# Interface edits in a minibinder against a Boseongicola CopG family regulator

Target, a CopG family transcriptional regulator from Boseongicola (possibly one domain of it): MGKMDSVVHFRPVEMIFVDAEHLLGLAKDRGVSRAEFIAFAALEEIVERLTSVEAAWRAGEFRRLAKVARSLVGMSEQMGLQTVAIVAGMVASVAETNDHAALAALVARLVRVGEGSLDAFGDLAHLRS

Starting design, a 63-residue minibinder: SPALLYPIIRIARANGSLTPEQYDELAGILDAAAATDDPREKQELVDEVKDLLQKYLKEARAQ

The two are predicted to dock like this:
Amino acid sequence: MGKMDSVVHFRPVEMIFVDAEHLLGLAKDRGVSRAEFIAFAALEEIVERLTSVEAAWRAGEFRRLAKVARSLVGMSEQMGLQTVAIVAGMVASVAETNDHAALAALVARLVRVGEGSLDAFGDLAHLRS
Amino acid sequence: SPALLYPIIRIARANGSLTPEQYDELAGILDAAAATDDPREKQELVDEVKDLLQKYLKEARAQ
Repeated sequence: MGKMDSVVHFRPVEMIFVDAEHLLGLAKDRGVSRAEFIAFAALEEIVERLTSVEAAWRAGEFRRLAKVARSLVGMSEQMGLQTVAIVAGMVASVAETNDHAALAALVARLVRVGEGSLDAFGDLAHLRS
Repeated sequence: SPALLYPIIRIARANGSLTPEQYDELAGILDAAAATDDPREKQELVDEVKDLLQKYLKEARAQ
């Protein structure tokens, strides 16, 4: 996927919902340090699965794409990533159909929403490094 | 370590669940928690953030 390196272009805003109350609940239930470890591990797994979604799509491996997308639903719900979970569910439901145009659009959307949601956790990425 | 609480308050602010004033208040407490070397004081400040944030999220939901 190519990036547009333009000074001026239209960028539609994607509505991305992350459930802050769910994340606070994790921190209260486990303590902040333990919750941070859990969140970091889950975010790493989400990144890997987003990469696998792209790879499966490019390889035409639609059964694998459906399985990875379904795993993303569960992991995203665990972390309060509501929009990711919804879009991953759409990918999973379309992946083994013949509607490859819809699938291509949904996979692209899943990657965009996934990246946007992970950006909300940017400080956790810095802590790792 | 209060590191996870920073993205949580940023998300809450982005969702409209915190006013700019409430966000600044919570961020200031987290900054104080990050700055202290006293583990007891750090835990007290972290607990304050968790309690205040829970209160503000509950208030926002009731609106």

The site on the target comprises loop residues F17 and V18 and helical residues from A20 to A39 and from D119 to L127. The binder faces it with helices 1 and 3. Every structure and outcome here is computed, not measured. Each mutant is made from the working design, the best so far, and compared with it.

## 1. A3->N, P7->W, I8->M

In binder helix 1, A3 rests on the target's L127, P7 on its F121, and I8 on its L23 and L24. The mutant ranks far worse and has no reliable pose. Added bulk may crowd the interface, but no single edit can be blamed.

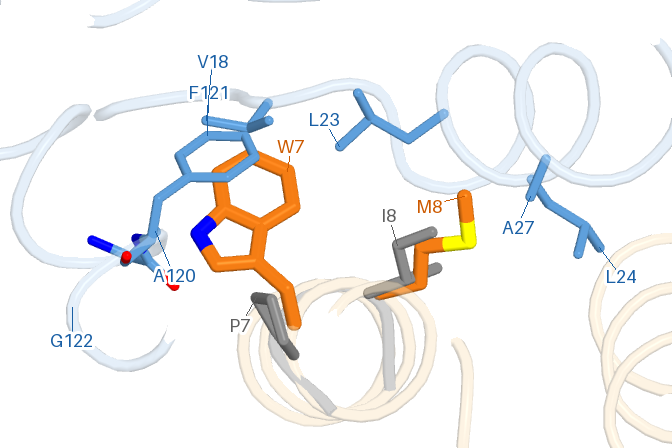
P7->W and I8->M overlaid on the earlier pose near target L23, L24 and F121, with old side chains gray, new ones orange and target residues blue. Dashes in these pictures mark polar contacts in a single prediction; the discussion ignores those that don't recur across predictions.

## 2. N15->Q

Binder N15, in helix 1, hydrogen-bonds to the backbone of the target's V18. The modelled interaction gets weaker. Q15 keeps that bond and reaches target F17, but binder I8 loses target L24 and binder I11 loses target A20. The longer amide may nudge the helix out of place.

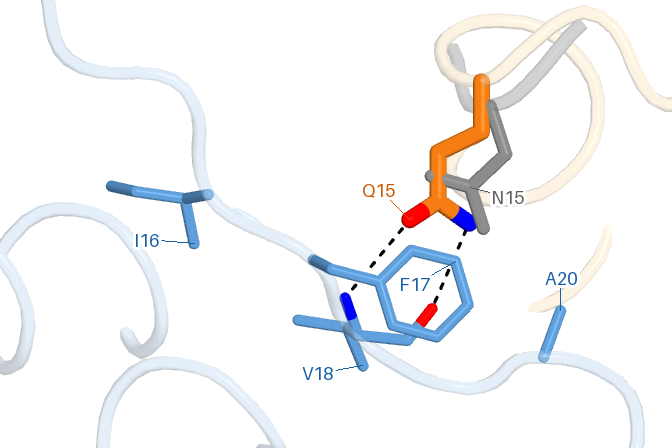
N15->Q beside target F17, V18 and A20.

## 3. K50->Y

K50, in binder helix 3, lies against the target's L24, K28 and V32. By the model, the mutant is much less likely to bind. Its placement is uncertain, so contacts offer no explanation.

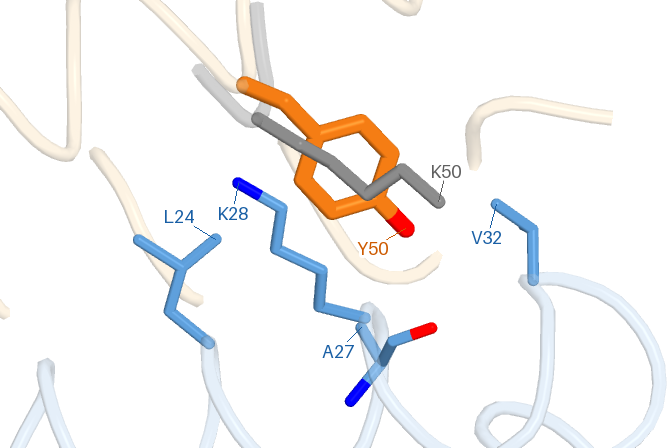
K50->Y with target L24, A27, K28 and V32.

## 4. R10->Y

R10, in binder helix 1, forms a salt bridge with the target's D123. This mutant ranks far worse, with no dependable pose. Tyrosine probably cannot replace a flexible, positive side chain beside an acidic residue.

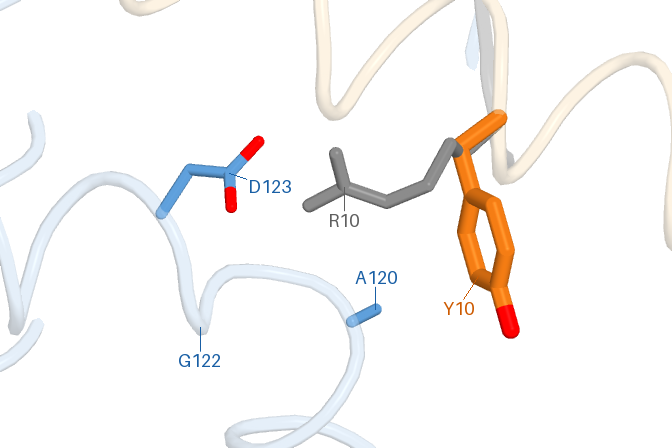
R10->Y overlaid on the earlier pose near target A120 and D123.

## 5. A12->S

The binder's A12, in helix 1, only grazes the target's A20. The modelled interaction becomes much weaker, and the binder is not placed with confidence. So faint a contact hardly explains this, though serine's lower helix propensity could contribute.

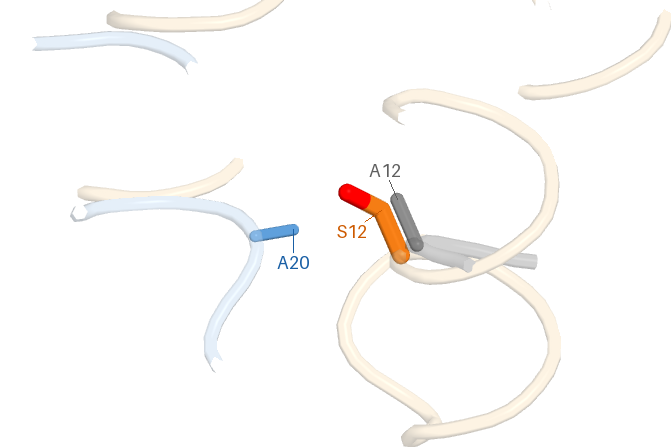
A12->S next to target A20.

## 6. A3->F

Binder A3 touches the target's L127. With phenylalanine here, the model finds binding far less likely and settles on no clear pose. There may be too little room for a ring.

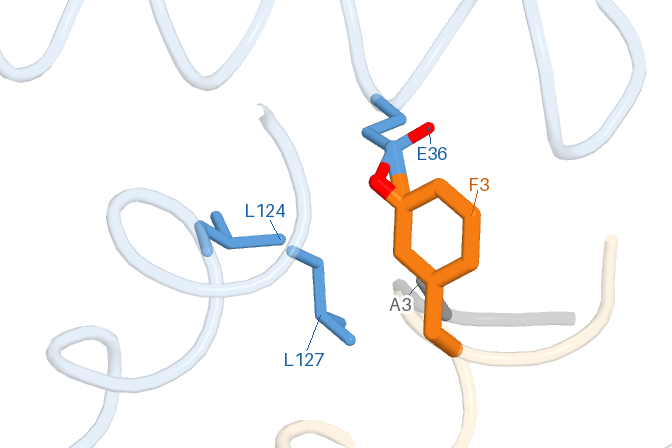
A3->F with target E36, L124 and L127.

## 7. A3->I, L4->S, L57->K

In helix 1, binder A3 meets target L127, and binder L4 sits against target A35, E36 and L124. Binder L57, in helix 3, contacts target E21. The combination ranks far worse and yields no trustworthy pose. Losing L4's nonpolar bulk is one plausible cause, but the edits are not separated.

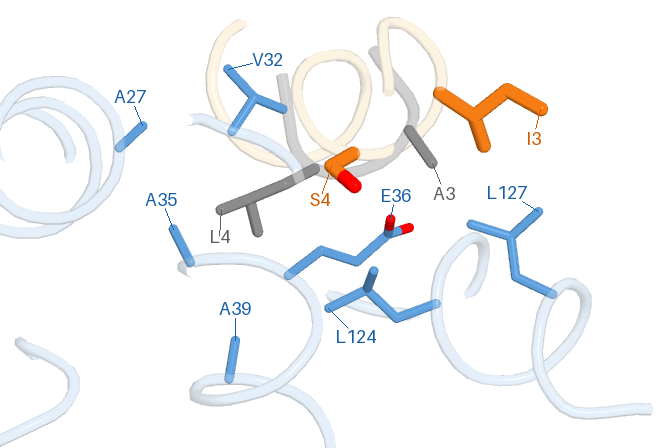
L4->S and A3->I overlaid on the earlier pose near target A35, E36 and L127.

## 8. L4->A, L5->I, K50->Y

Binder L4 contacts the target's A35, E36 and L124, binder L5 its V32, and binder K50 its L24, K28 and V32. The modelled interaction is again much weaker, with the pose unresolved. K50->Y does this alone, so little is learned about the other edits.

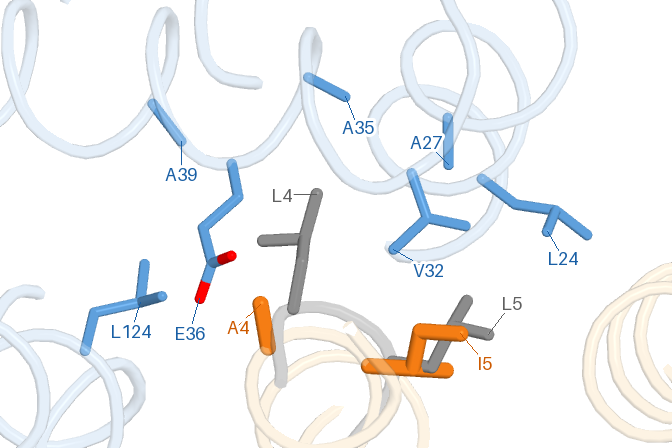
L4->A and L5->I overlaid on the earlier pose near target V32, A35 and E36.

## 9. P2->L

P2, in the binder's N-terminal loop, just brushes the target's V32. The mutant ranks better and becomes the working design. L2 has no consistent target contact. Binder A3 trades target L127 for E36, binder L57 gains target A20, and binder K50 loses target V32. The benefit seems indirect, perhaps because removing proline lets the start of helix 1 settle differently.

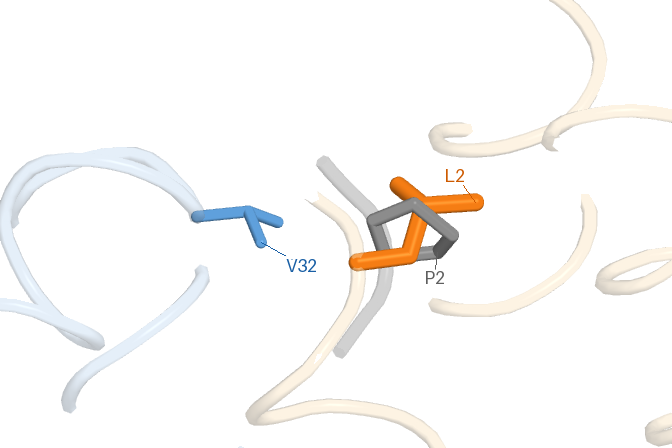
P2->L near target V32.

## 10. K50->F, L53->A, K58->E

All three edits fall in binder helix 3, where K50 lies against the target's L24 and K28, L53 touches its L24, and K58 skims its E21. The mutant is more likely to bind, by the model, and all three edits are carried forward.

F50 spreads over target L24, A27, K28 and V32, while A53 still reaches target L24. E58 puts a like charge near target E21, and binder Q54 loses its hydrogen bond to that glutamate and its contact with target L24. A ring suits this largely nonpolar patch, but no edit is tested alone. The contrast with K50->Y could reflect tyrosine's hydroxyl, room freed by A53, or other differences between the designs.

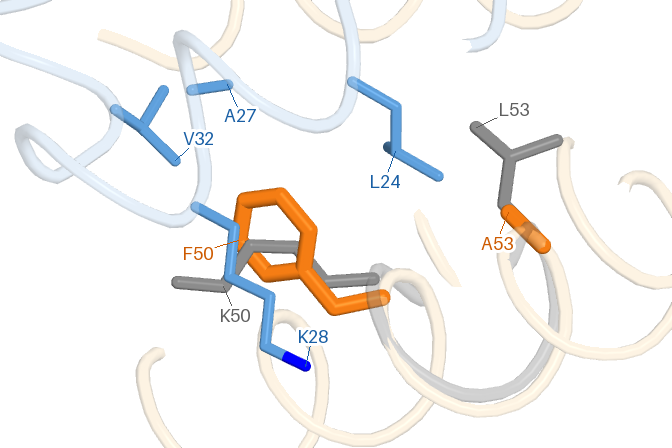
K50->F and L53->A against target L24, A27, K28 and V32.

## 11. L4->F, P7->Y, N15->V

Binder L4 now contacts the target's A35, E36 and A39, and binder P7 its F121. Binder N15 touches target F17 and bonds to the target's V18 backbone. The result ranks far worse.

F4 adds target L23 and A27, and Y7 adds target A120 and L124. However, V15 only grazes target V18, and binder I11 loses target A120. The wider aromatic contacts may not make up for the missing backbone bond, although the cause is not isolated.

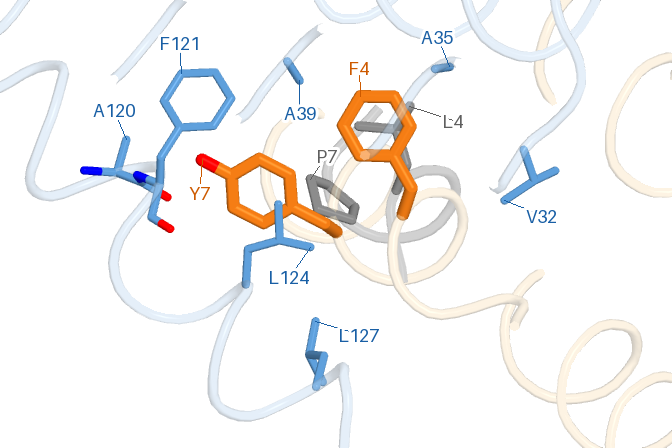
L4->F and P7->Y among target A35, A39, F121 and L124.

## 12. N15->M

Binder N15 engages the target's loop at F17 and V18. Methionine makes the modelled interaction much weaker and leaves the pose in doubt. The likely reason is that it has no amide to bond with the loop's backbone.

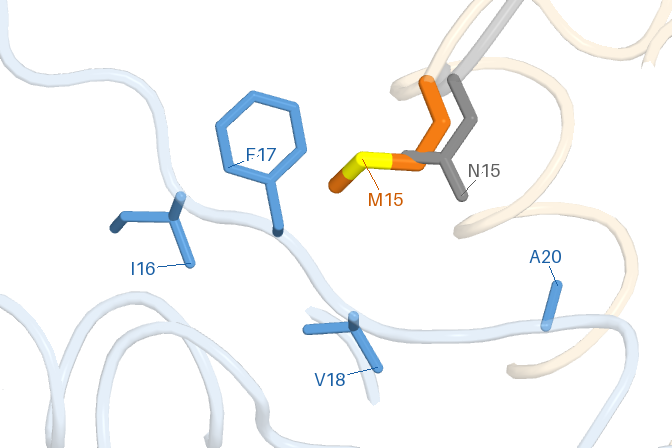
N15->M beside target F17 and V18.

## 13. E58->Y

The binder's E58 sits near the target's similarly charged E21. The mutant ranks about the same, and the working design keeps E58. Y58 makes no lasting target contact, suggesting that this position is peripheral and the repulsion costs little.

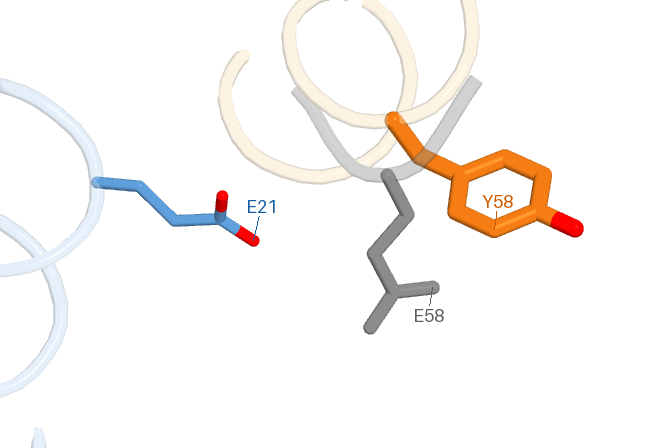
E58->Y near target E21.

## 14. N15->Y

Tyrosine replaces the binder amide that touches target F17 and bonds to the target's V18 backbone. By the model, binding becomes far less likely, and no reliable pose emerges. Tyrosine can form hydrogen bonds, but its hydroxyl probably extends too far to stand in for asparagine.

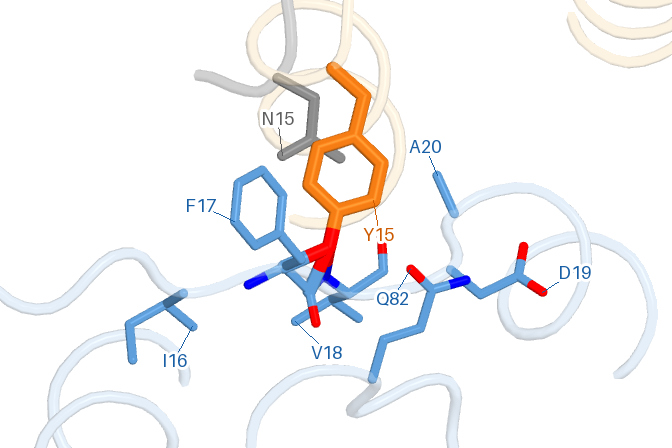
N15->Y with target F17, V18, D19 and A20.

## 15. L4->D

Binder L4 nestles against the target's A35, E36 and A39. The mutant ranks far worse and cannot be placed confidently. Aspartate would probably bury a charge against the alanines while being repelled by the glutamate.

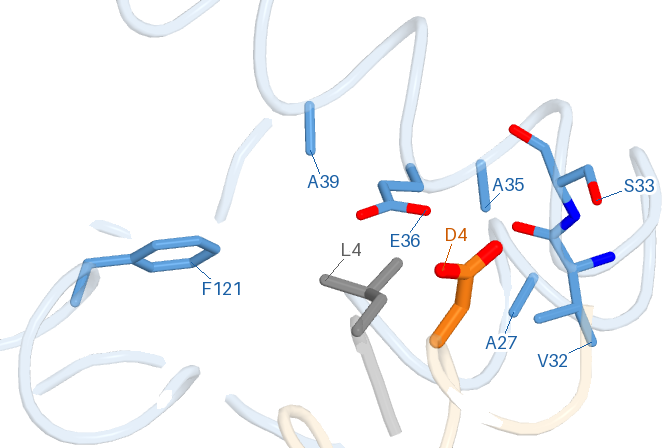
L4->D with target A35, E36 and A39.

## 16. P7->R, V46->T, R61->S

Binder P7 rests on the target's F121. In helix 3, binder V46 grazes target V32, and binder R61 forms a salt bridge with target E21. Together the edits weaken the modelled interaction. R7 keeps target F121 and bonds to its backbone, T46 remains marginal, and S61 hardly reaches target E21. The lost salt bridge may outweigh the new bond, though the edits cannot be judged individually.

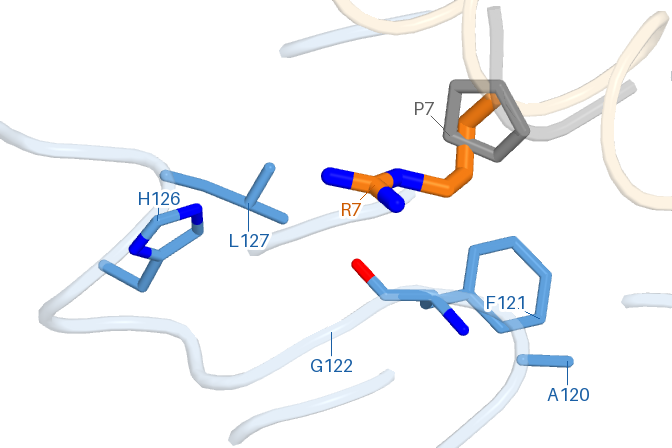
P7->R near target A120, F121 and G122.

## 17. P7->T

Binder P7, within helix 1, lies against the ring of the target's F121. The modelled interaction gets stronger, and T7 joins the working design. It retains the F121 contact, the backbones of binder A3 and L4 gain hydrogen bonds to target E36, and binder Q54 regains its bond to target E21. Threonine is compact and restores the backbone NH that proline lacks, which may help the helix seat itself.

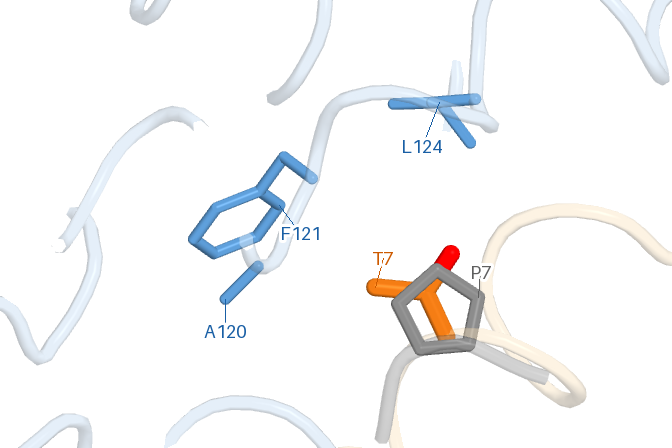
P7->T with target A120, F121 and L124.

## 18. I11->G

I11, in binder helix 1, fits among the target's V18, A20, A120 and F121. The mutant is much less likely to bind, by the model, and is not kept. G11 makes no consistent target contact, and binder Q54 switches its hydrogen bond from target E21 to K28. Glycine presumably empties a nonpolar pocket and may also loosen the helix.

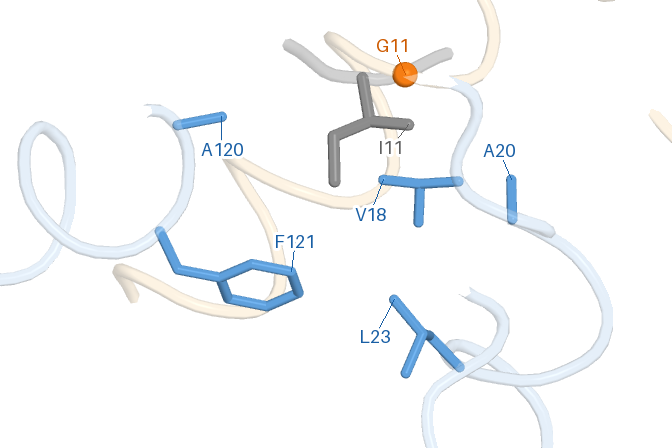
I11->G among target V18, A20, A120 and F121.

## The final design and what the target favors

The best design is mutant 17, carrying P2->L, P7->T, K50->F, L53->A and K58->E. It ranks far better than the start, and its interface is predicted with confidence.

Final sequence: SLALLYTIIRIARANGSLTPEQYDELAGILDAAAATDDPREKQELVDEVFDLAQKYLEEARAQ

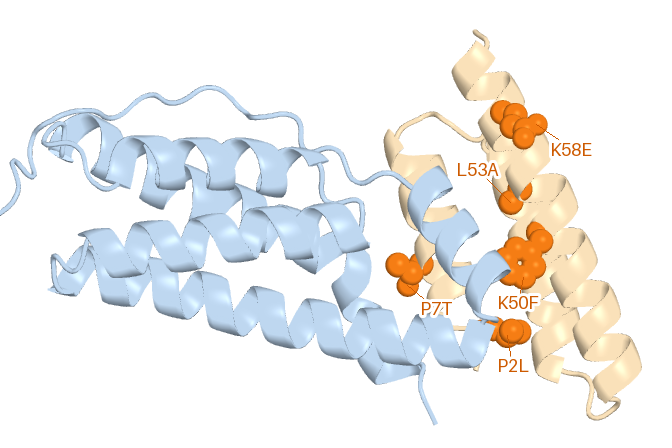
The final complex, with the target pale blue, the binder pale orange and side chains that differ from the start as orange spheres.

The predictions favor a nonpolar face on binder helix 1. L4 meets the target's A35 and E36, L5 its V32, I8 its A20, L23 and L24, and I11 its V18, A20, A120 and F121. Leucine at binder position 2 and threonine at 7 each outperform proline.

Specific polar groups border this face. Asparagine is the best residue tried at binder position 15, where it bonds to the target's V18 backbone. Binder R10, which ends up bonded to the target's A120 backbone, is favored over tyrosine. Target E36 accepts hydrogen bonds from binder S1 and the backbones of A3 and L4.

On binder helix 3, the predictions favor F50 over the target's L24, A27, K28 and V32, at least alongside A53 and E58. Binder Q54 and R61 supply a hydrogen bond and a salt bridge to target E21, while position 58 accepts glutamate or tyrosine about equally.

The predictions argue against phenylalanine at binder position 3, aspartate at 4, glycine at 11, serine at 12, longer side chains at 15, and tyrosine at 50 in the starting context.